# A minibinder against the helix and strand surface of DegV

An arginine on a strand of the target, between a lysine-bearing helix and a row of hydrophobic side chains, was the most distinctive residue of this site. The target was the fatty acid-binding protein DegV from Bacillota, and the binder was a 92-residue minibinder. All structures and binding outcomes here were predicted, and none was measured.

Target sequence: MGNYLIVSDVTADLHMDVIKTYDVKMIPMMFRLDEKEYQQEADFKVFHEIDFYNQLRNGSTGSTSQITPYTYIEYFTPLLEAGHDVLYIAFSSGLSNTYQSSLVALEELKESFPDRKIHFIDSLAASAGEGLMIYYACLNREKGMTIEENEAWLLDNRLHFAHWVAVDDLHHLARGGRVSGATAIVGSALSIKPILHVDDEGHLLNVAKARGRKKSLNKLVEKMKETAIDPQDQVIMISHADSLDDVKYLIDKIKTDVGVKDVIVSDIGPVVGSHAGPGTIALFFLAKTRS

Starting binder: SEVYYANVTDDDELLDTVLALIERAIERLRDGGDDDDRETIVIVDFSDEDDGDEARYIIRVQRLDDDDGNEFLVRIRIEDNGNSEEFEVRIN

A model of the two together, with the target as the first chain:
């Protein structure tokens, strides 16, 4: 009973084994696929049932909505009534207004529960980069860190969680407005694969390009080799949008060229995947810098 | 027909180089005469010495006959390891 709850949202794409082992609480989020609304939950049940990425490949479009202050109050109130203190790790403010929405809820929750410790953190992270931060927060709690110590550690270290993203489908980026249609047609003809990262403000930026899929994955490993902190001692994360064969290649290349303690592989869920598109692979690790 | 040529060795530069040469070809075709100069050819060779990755892009930029005279057809042919693909885009 002396321990605080660690809470996040489903954009963390966190593997169910981590959730169960550390009793992580995951706030569901709404997404729409064409005209139908769905809720992404931590267990990925809806994601599997609707065959999400094949629907995107067949021309369906996805959209998402942020968590409202009302939803935050509904979610946290029973946890606080039960006497729990809470540490919430939010999806990057550089990618969504969800964190700002949580701050509105936080004011009311603090008024209603003045004797509870309620800490909300902007992760400046996404997908399993956010997930890797949650994993480290869980390890910190296991070592006996207080909620204040864990919050301080996260704030001090959040910019060391590198996010390197290989996008496969340039036409999907064009549908989302990130590139023009003509640029997407020319880029696809050249087999150009964009490489993105999350910057120090929590924005997802296109920062490099590779000719061909295999070379794009190799560039992710090169960035890991250049920037990772003691990678032989790290558990790293990989998330993917229905690209398991390429994940196997990436893991083999990482083991050969860099070396790591372990790898946790998760699916990119439909909330993130509505924006990332099928074929996306993302690599997450502790680094000196995010660049 | 006029031919623009570039040799690119950096993956990161390839798309921007191709787009810049297409734009230059379009500007030439807008400013040019009306005889057999209705097409500009852009040839881009890509070669990565580190892994032996090579491709040739043969890009035909053609001014189309329309009332405003500002529509262009861009056809991109890729020659890669004996294989060939072709793509089209219309630019206004």

In the starting model, the target's R211 and K215 met the binder's D11, D48, D51, D53 and D80. The target's I185, V186, A189, L190 and I192 formed a hydrophobic patch, covered by binder helix 1 and strands 3 to 5. Each mutant was compared with the parent sequence, meaning the best design up to that point.

## The binder's sheet

The binder was first changed by E88->A, with no net effect on predicted binding. The glutamate, on strand 5, had only grazed the target's I185, and alanine made no lasting contact. There seemed little to lose here, and the parent sequence was kept.

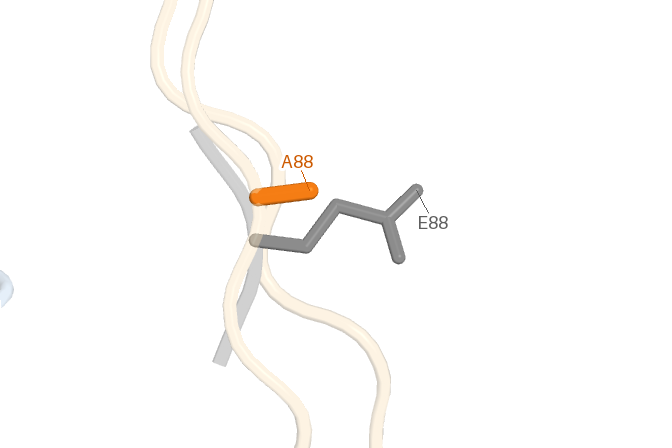
E88->A, with no target residue near enough to draw; in the close-ups the old side chain is gray, the new one orange and target residues blue. In every panel, a dashed line is a polar contact in that particular model; the discussion ignores those that don't recur across predictions.

With V89->F, engagement with the target was predicted to be enhanced. Valine at this strand 5 position had touched the target's I185, whereas the ring reached both I185 and V186. The binder's I76 also met the target's L190. Fuller coverage of the hydrophobic helix probably explained the gain, and this became the parent sequence.

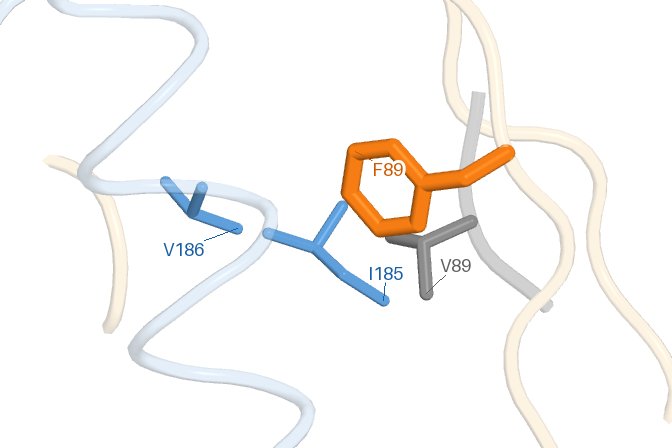
V89->F beside the target's I185 and V186.

Edited by F46->Y + D80->E, the binder was expected to bind more strongly. On strand 2, tyrosine still lay against the target's R211 and added a hydrogen bond to K215. On strand 4, glutamate preserved the aspartate's salt bridge to R211. The new hydrogen bond was an attractive explanation, but neither replacement was tested alone. Both were carried forward.

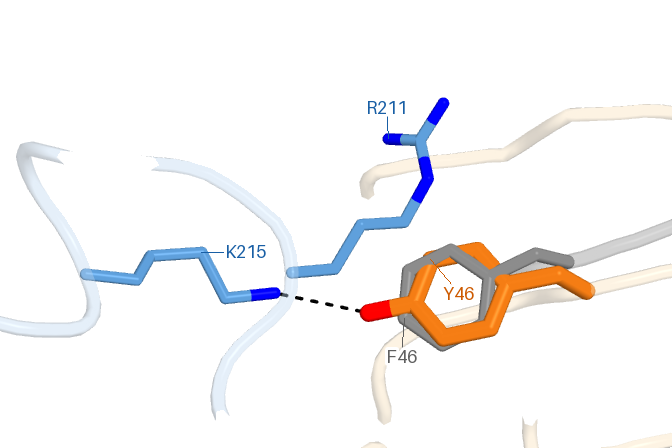
F46->Y with the target's R211 and K215.

The I78->V variant was predicted to bind more avidly than the parent sequence. Both side chains on strand 4 merely brushed the target's A189. The differences lay nearby: the binder's I76 gained contact with V186 and A189, and its L15 exchanged G187 for L190. The smaller residue may have let its neighbours settle against the target helix, and it was retained.

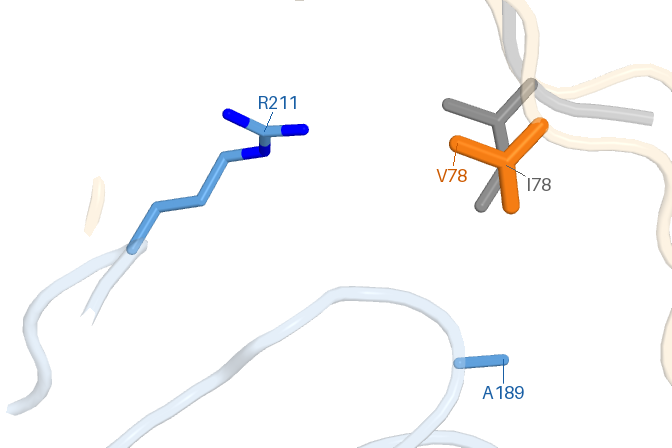
I78->V near the target's A189 and R211.

## Helix 1 and the adjoining strands

T17->V had no net effect on modelled binding. Neither threonine nor valine at this helix 1 position made steady contact with the target, so the added hydrophobicity apparently had no partner. The parent sequence stayed as it was.

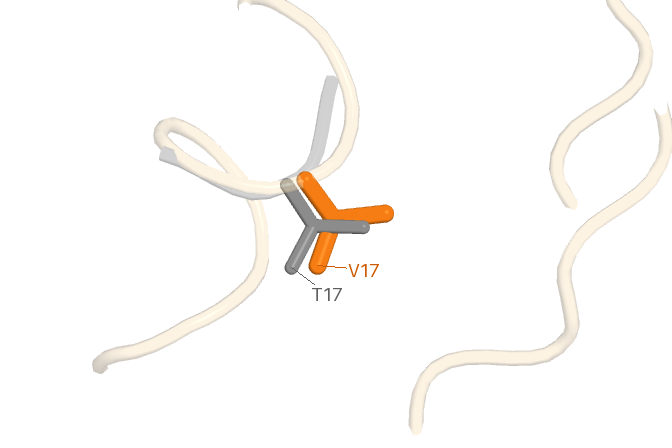
T17->V, with no target residue close enough to be shown.

When the binder took on Y57->G + F87->H, its predicted engagement was enhanced. Glycine on strand 3 gave up the tyrosine's contact with the target's L190 and its hydrogen bond to R211, while histidine on strand 5 rested on A189 as phenylalanine had. Elsewhere, the binder's D53 gained a salt bridge to R211 and its V18 reached V186, although L14 lost R211. Removing the tyrosine may have allowed a better arrangement around the arginine, but the two effects could not be separated. This mutant became the parent sequence.

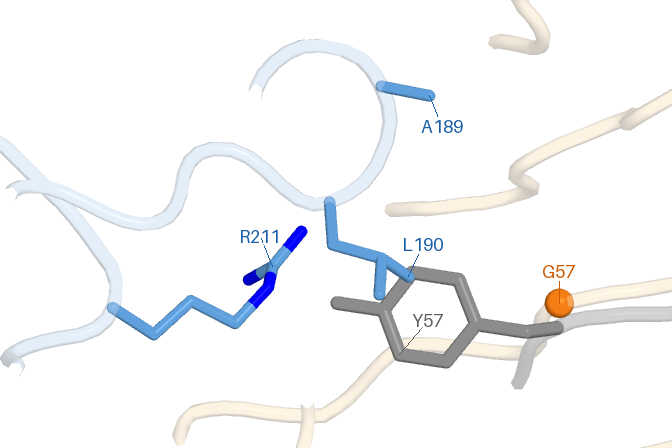
Y57->G with the target's A189, L190 and R211.

With D11->N + Y46->W, the binder was expected to bind far less strongly. D11, on helix 1, had touched the target's A210 and R211, hydrogen-bonded to the R211 backbone and formed a salt bridge with K215. Neutral asparagine kept none of this. Tryptophan lay against L190 and R211 but lacked the hydrogen bond to K215, and the binder's D12, L14 and L15 also lost contacts. Weaker anchoring at K215 plausibly unsettled the helix, though either replacement could have been responsible. Both were discarded.

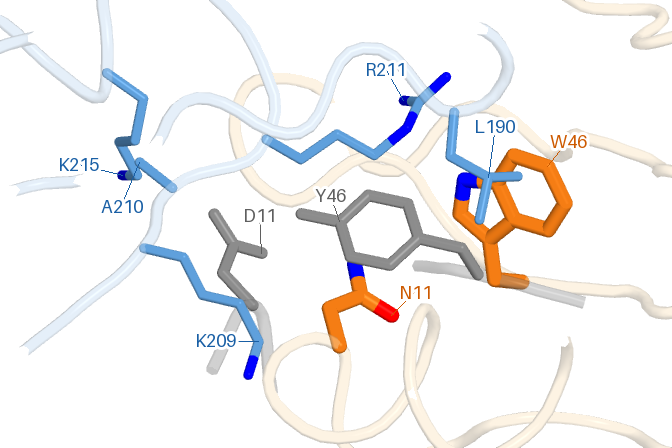
D11->N + Y46->W among the target's L190, K209, A210, R211 and K215.

The V18->L variant was predicted to bind less avidly than the parent sequence. Both residues on helix 1 met the target's V186 and L190, so the contacts did not explain the decline. The longer side chain may have fitted the space less well, and valine was kept.

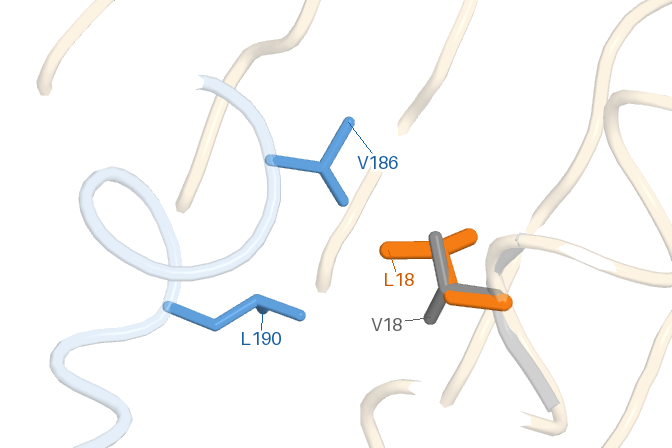
V18->L against the target's V186 and L190.

## Around the target's basic residues

The binder was next changed by Y46->F + E80->F, and a large predicted impairment followed. Phenylalanine at 46 touched the target's L190 and R211 but had no hydroxyl for K215. At 80, the ring lost the salt bridge to R211 and found no steady partner. The binder's D53 lost its bridges to both basic residues as well. This suggested that the polar network worked as a unit, without showing which replacement cost more. Neither was adopted.

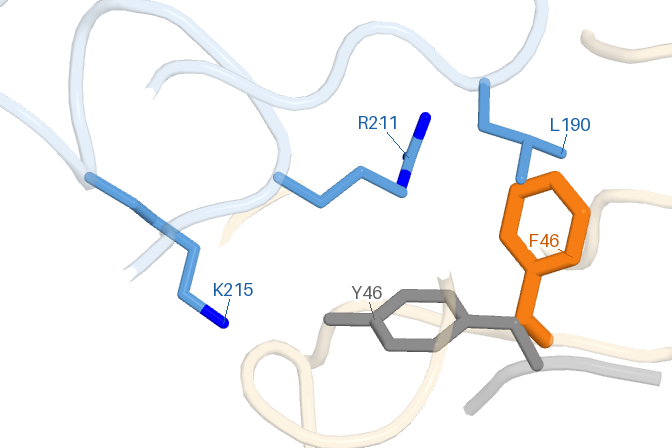
Y46->F beside the target's L190, R211 and K215.

With D12->E, engagement was predicted to be preserved. The longer acid on helix 1 kept the hydrogen bond to the target's K209 backbone, touched A208 and K209, and formed a salt bridge with K219. These additions brought no clear benefit, perhaps because pairing flexible charged side chains barely repays the cost of ordering and desolvating them. The parent sequence was unchanged.

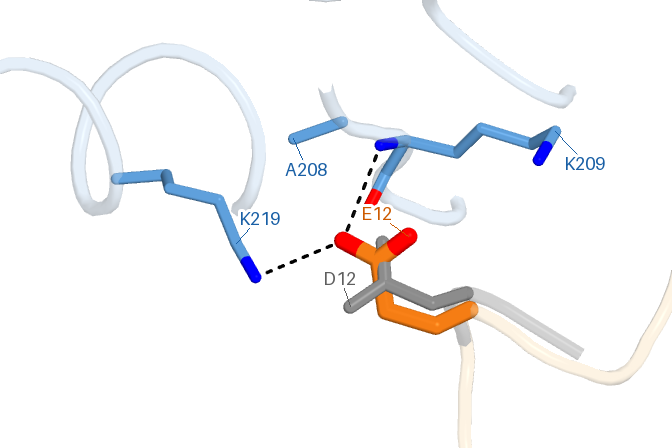
D12->E with the target's A208, K209 and K219.

## Strands 4 and 5 and a binder loop

Edited by H87->F + F89->V, the binder was expected to bind less strongly. These replacements restored the starting residues on strand 5. Position 87 still touched the target's A189, while valine at 89 kept A182 and I185 but lost V186. The binder's V18 also lost V186, although I22 gained it. The result agreed with the earlier benefit of F89 alone, but position 87 could have contributed. The mutant was set aside.

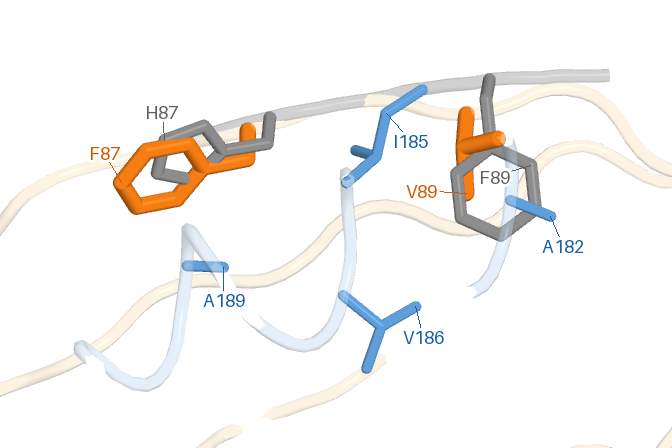
H87->F + F89->V along the target's A182, I185, V186 and A189.

The R38->V variant was predicted to bind far less avidly than the parent sequence. Neither residue at this binder loop position made steady target contact, yet the binder's Y46 and D53 both lost their polar interactions with K215. An indirect effect on the fold or pose was possible, but the contacts did not reveal how it arose. Arginine was kept.

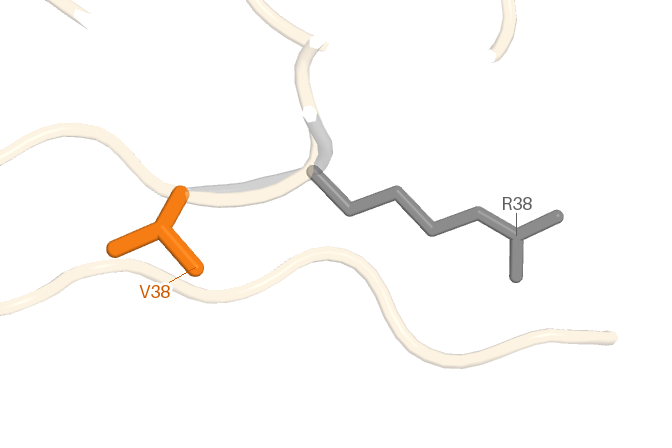
R38->V, with the old binder laid onto the new pose and no target residue near enough to draw.

I76->S brought a large impairment of modelled binding. Isoleucine on strand 4 had nestled against the target's V186 and A189, whereas serine only skimmed A189. A small polar residue probably left this hydrophobic junction underfilled, so the parent sequence was retained.

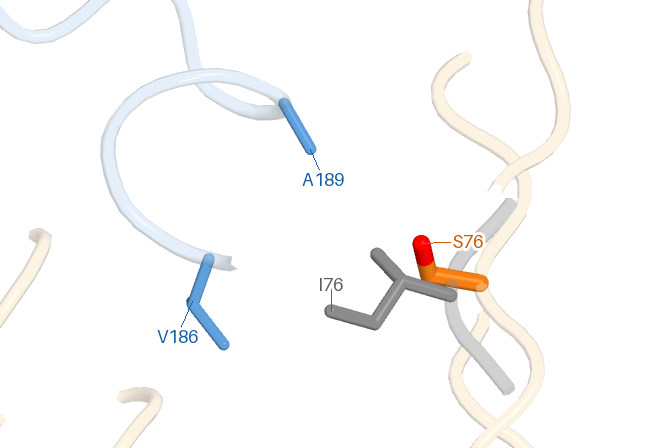
I76->S facing the target's V186 and A189.

When the binder took on F89->H, its predicted engagement was impaired. Histidine still met the target's A182 and I185 but, like valine, missed V186. The binder's L14 and V78 also lost touch with L190 and A189, respectively. The position seemed to need a large nonpolar side chain, and phenylalanine stayed.

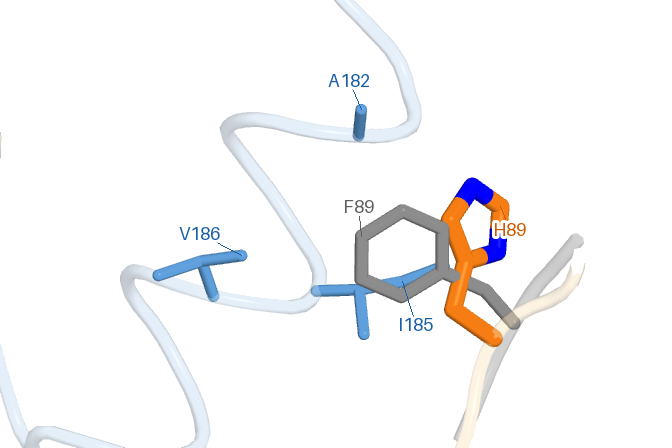
F89->H beside the target's A182, I185 and V186.

With H87->Q, the binder was expected to bind about as strongly. Glutamine rested on the target's A189 as histidine had, although the binder's L14 lost L190. A ring was apparently unnecessary at this strand 5 position, but with no clear gain the replacement was not carried forward.

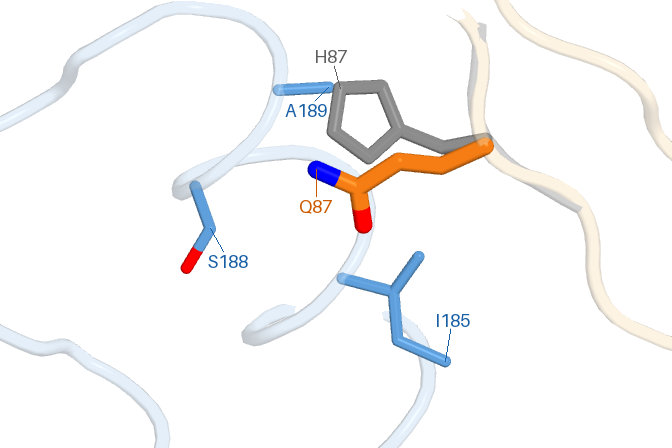
H87->Q near the target's I185, S188 and A189.

## Helix 1 across the site

The D11->L + L19->Y variant was predicted to bind far less avidly than the parent sequence. Leucine at 11 touched the target's K209, A210 and R211, but could make neither the backbone hydrogen bond nor the K215 salt bridge. L19 had fitted against T183 and V186, while tyrosine only grazed A182 and T183. The binder's D12 and Y46 lost their hydrogen bonds too. Both polar anchoring and hydrophobic fit seemed to suffer, so neither replacement could be blamed alone, and both were dropped.

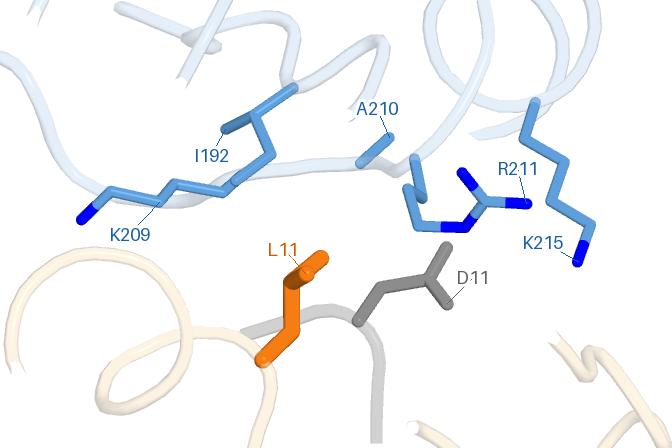
D11->L with the target's I192, K209, A210, R211 and K215.

## The interface as a whole

The best design carried F46->Y + Y57->G + I78->V + D80->E + F87->H + V89->F. It was predicted to bind far better than the starting binder, with a confidently modelled interface.

Final binder: SEVYYANVTDDDELLDTVLALIERAIERLRDGGDDDDRETIVIVDYSDEDDGDEARGIIRVQRLDDDDGNEFLVRIRVEENGNSEEHEFRIN

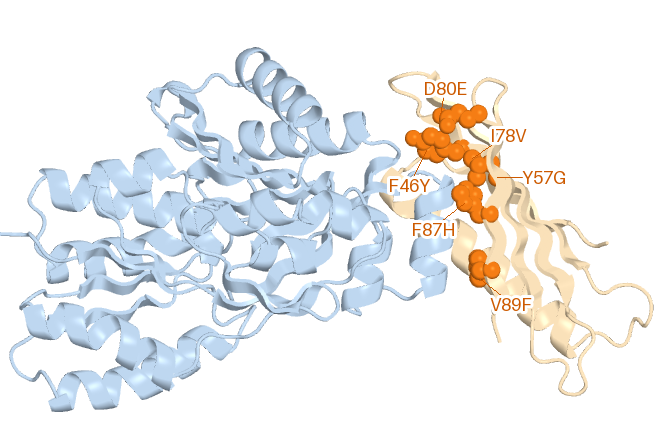
The final complex, with the target pale blue, the binder pale orange and side chains that differ from the start as orange spheres.

The predictions favored a polar network around the target's R211 and K215, built from binder acids at 11, 48, 53 and 80 and tyrosine at 46. Either aspartate or glutamate at 12 could hold the K209 backbone. Mutants that removed the acid at 11 or 80 fared much worse, though each also carried a second replacement.

Against the target's hydrophobic patch, the predictions favored isoleucine at binder position 76, phenylalanine at 89 and compact valines at 18 and 78, alongside the leucines at 14, 15 and 19. Glycine at 57 was favored in combination with histidine at 87, where glutamine served about as well. The models argued against polar residues at 76 or 89, extra bulk at 18, and assuming that a residue without target contacts, such as the binder's R38, was free to change.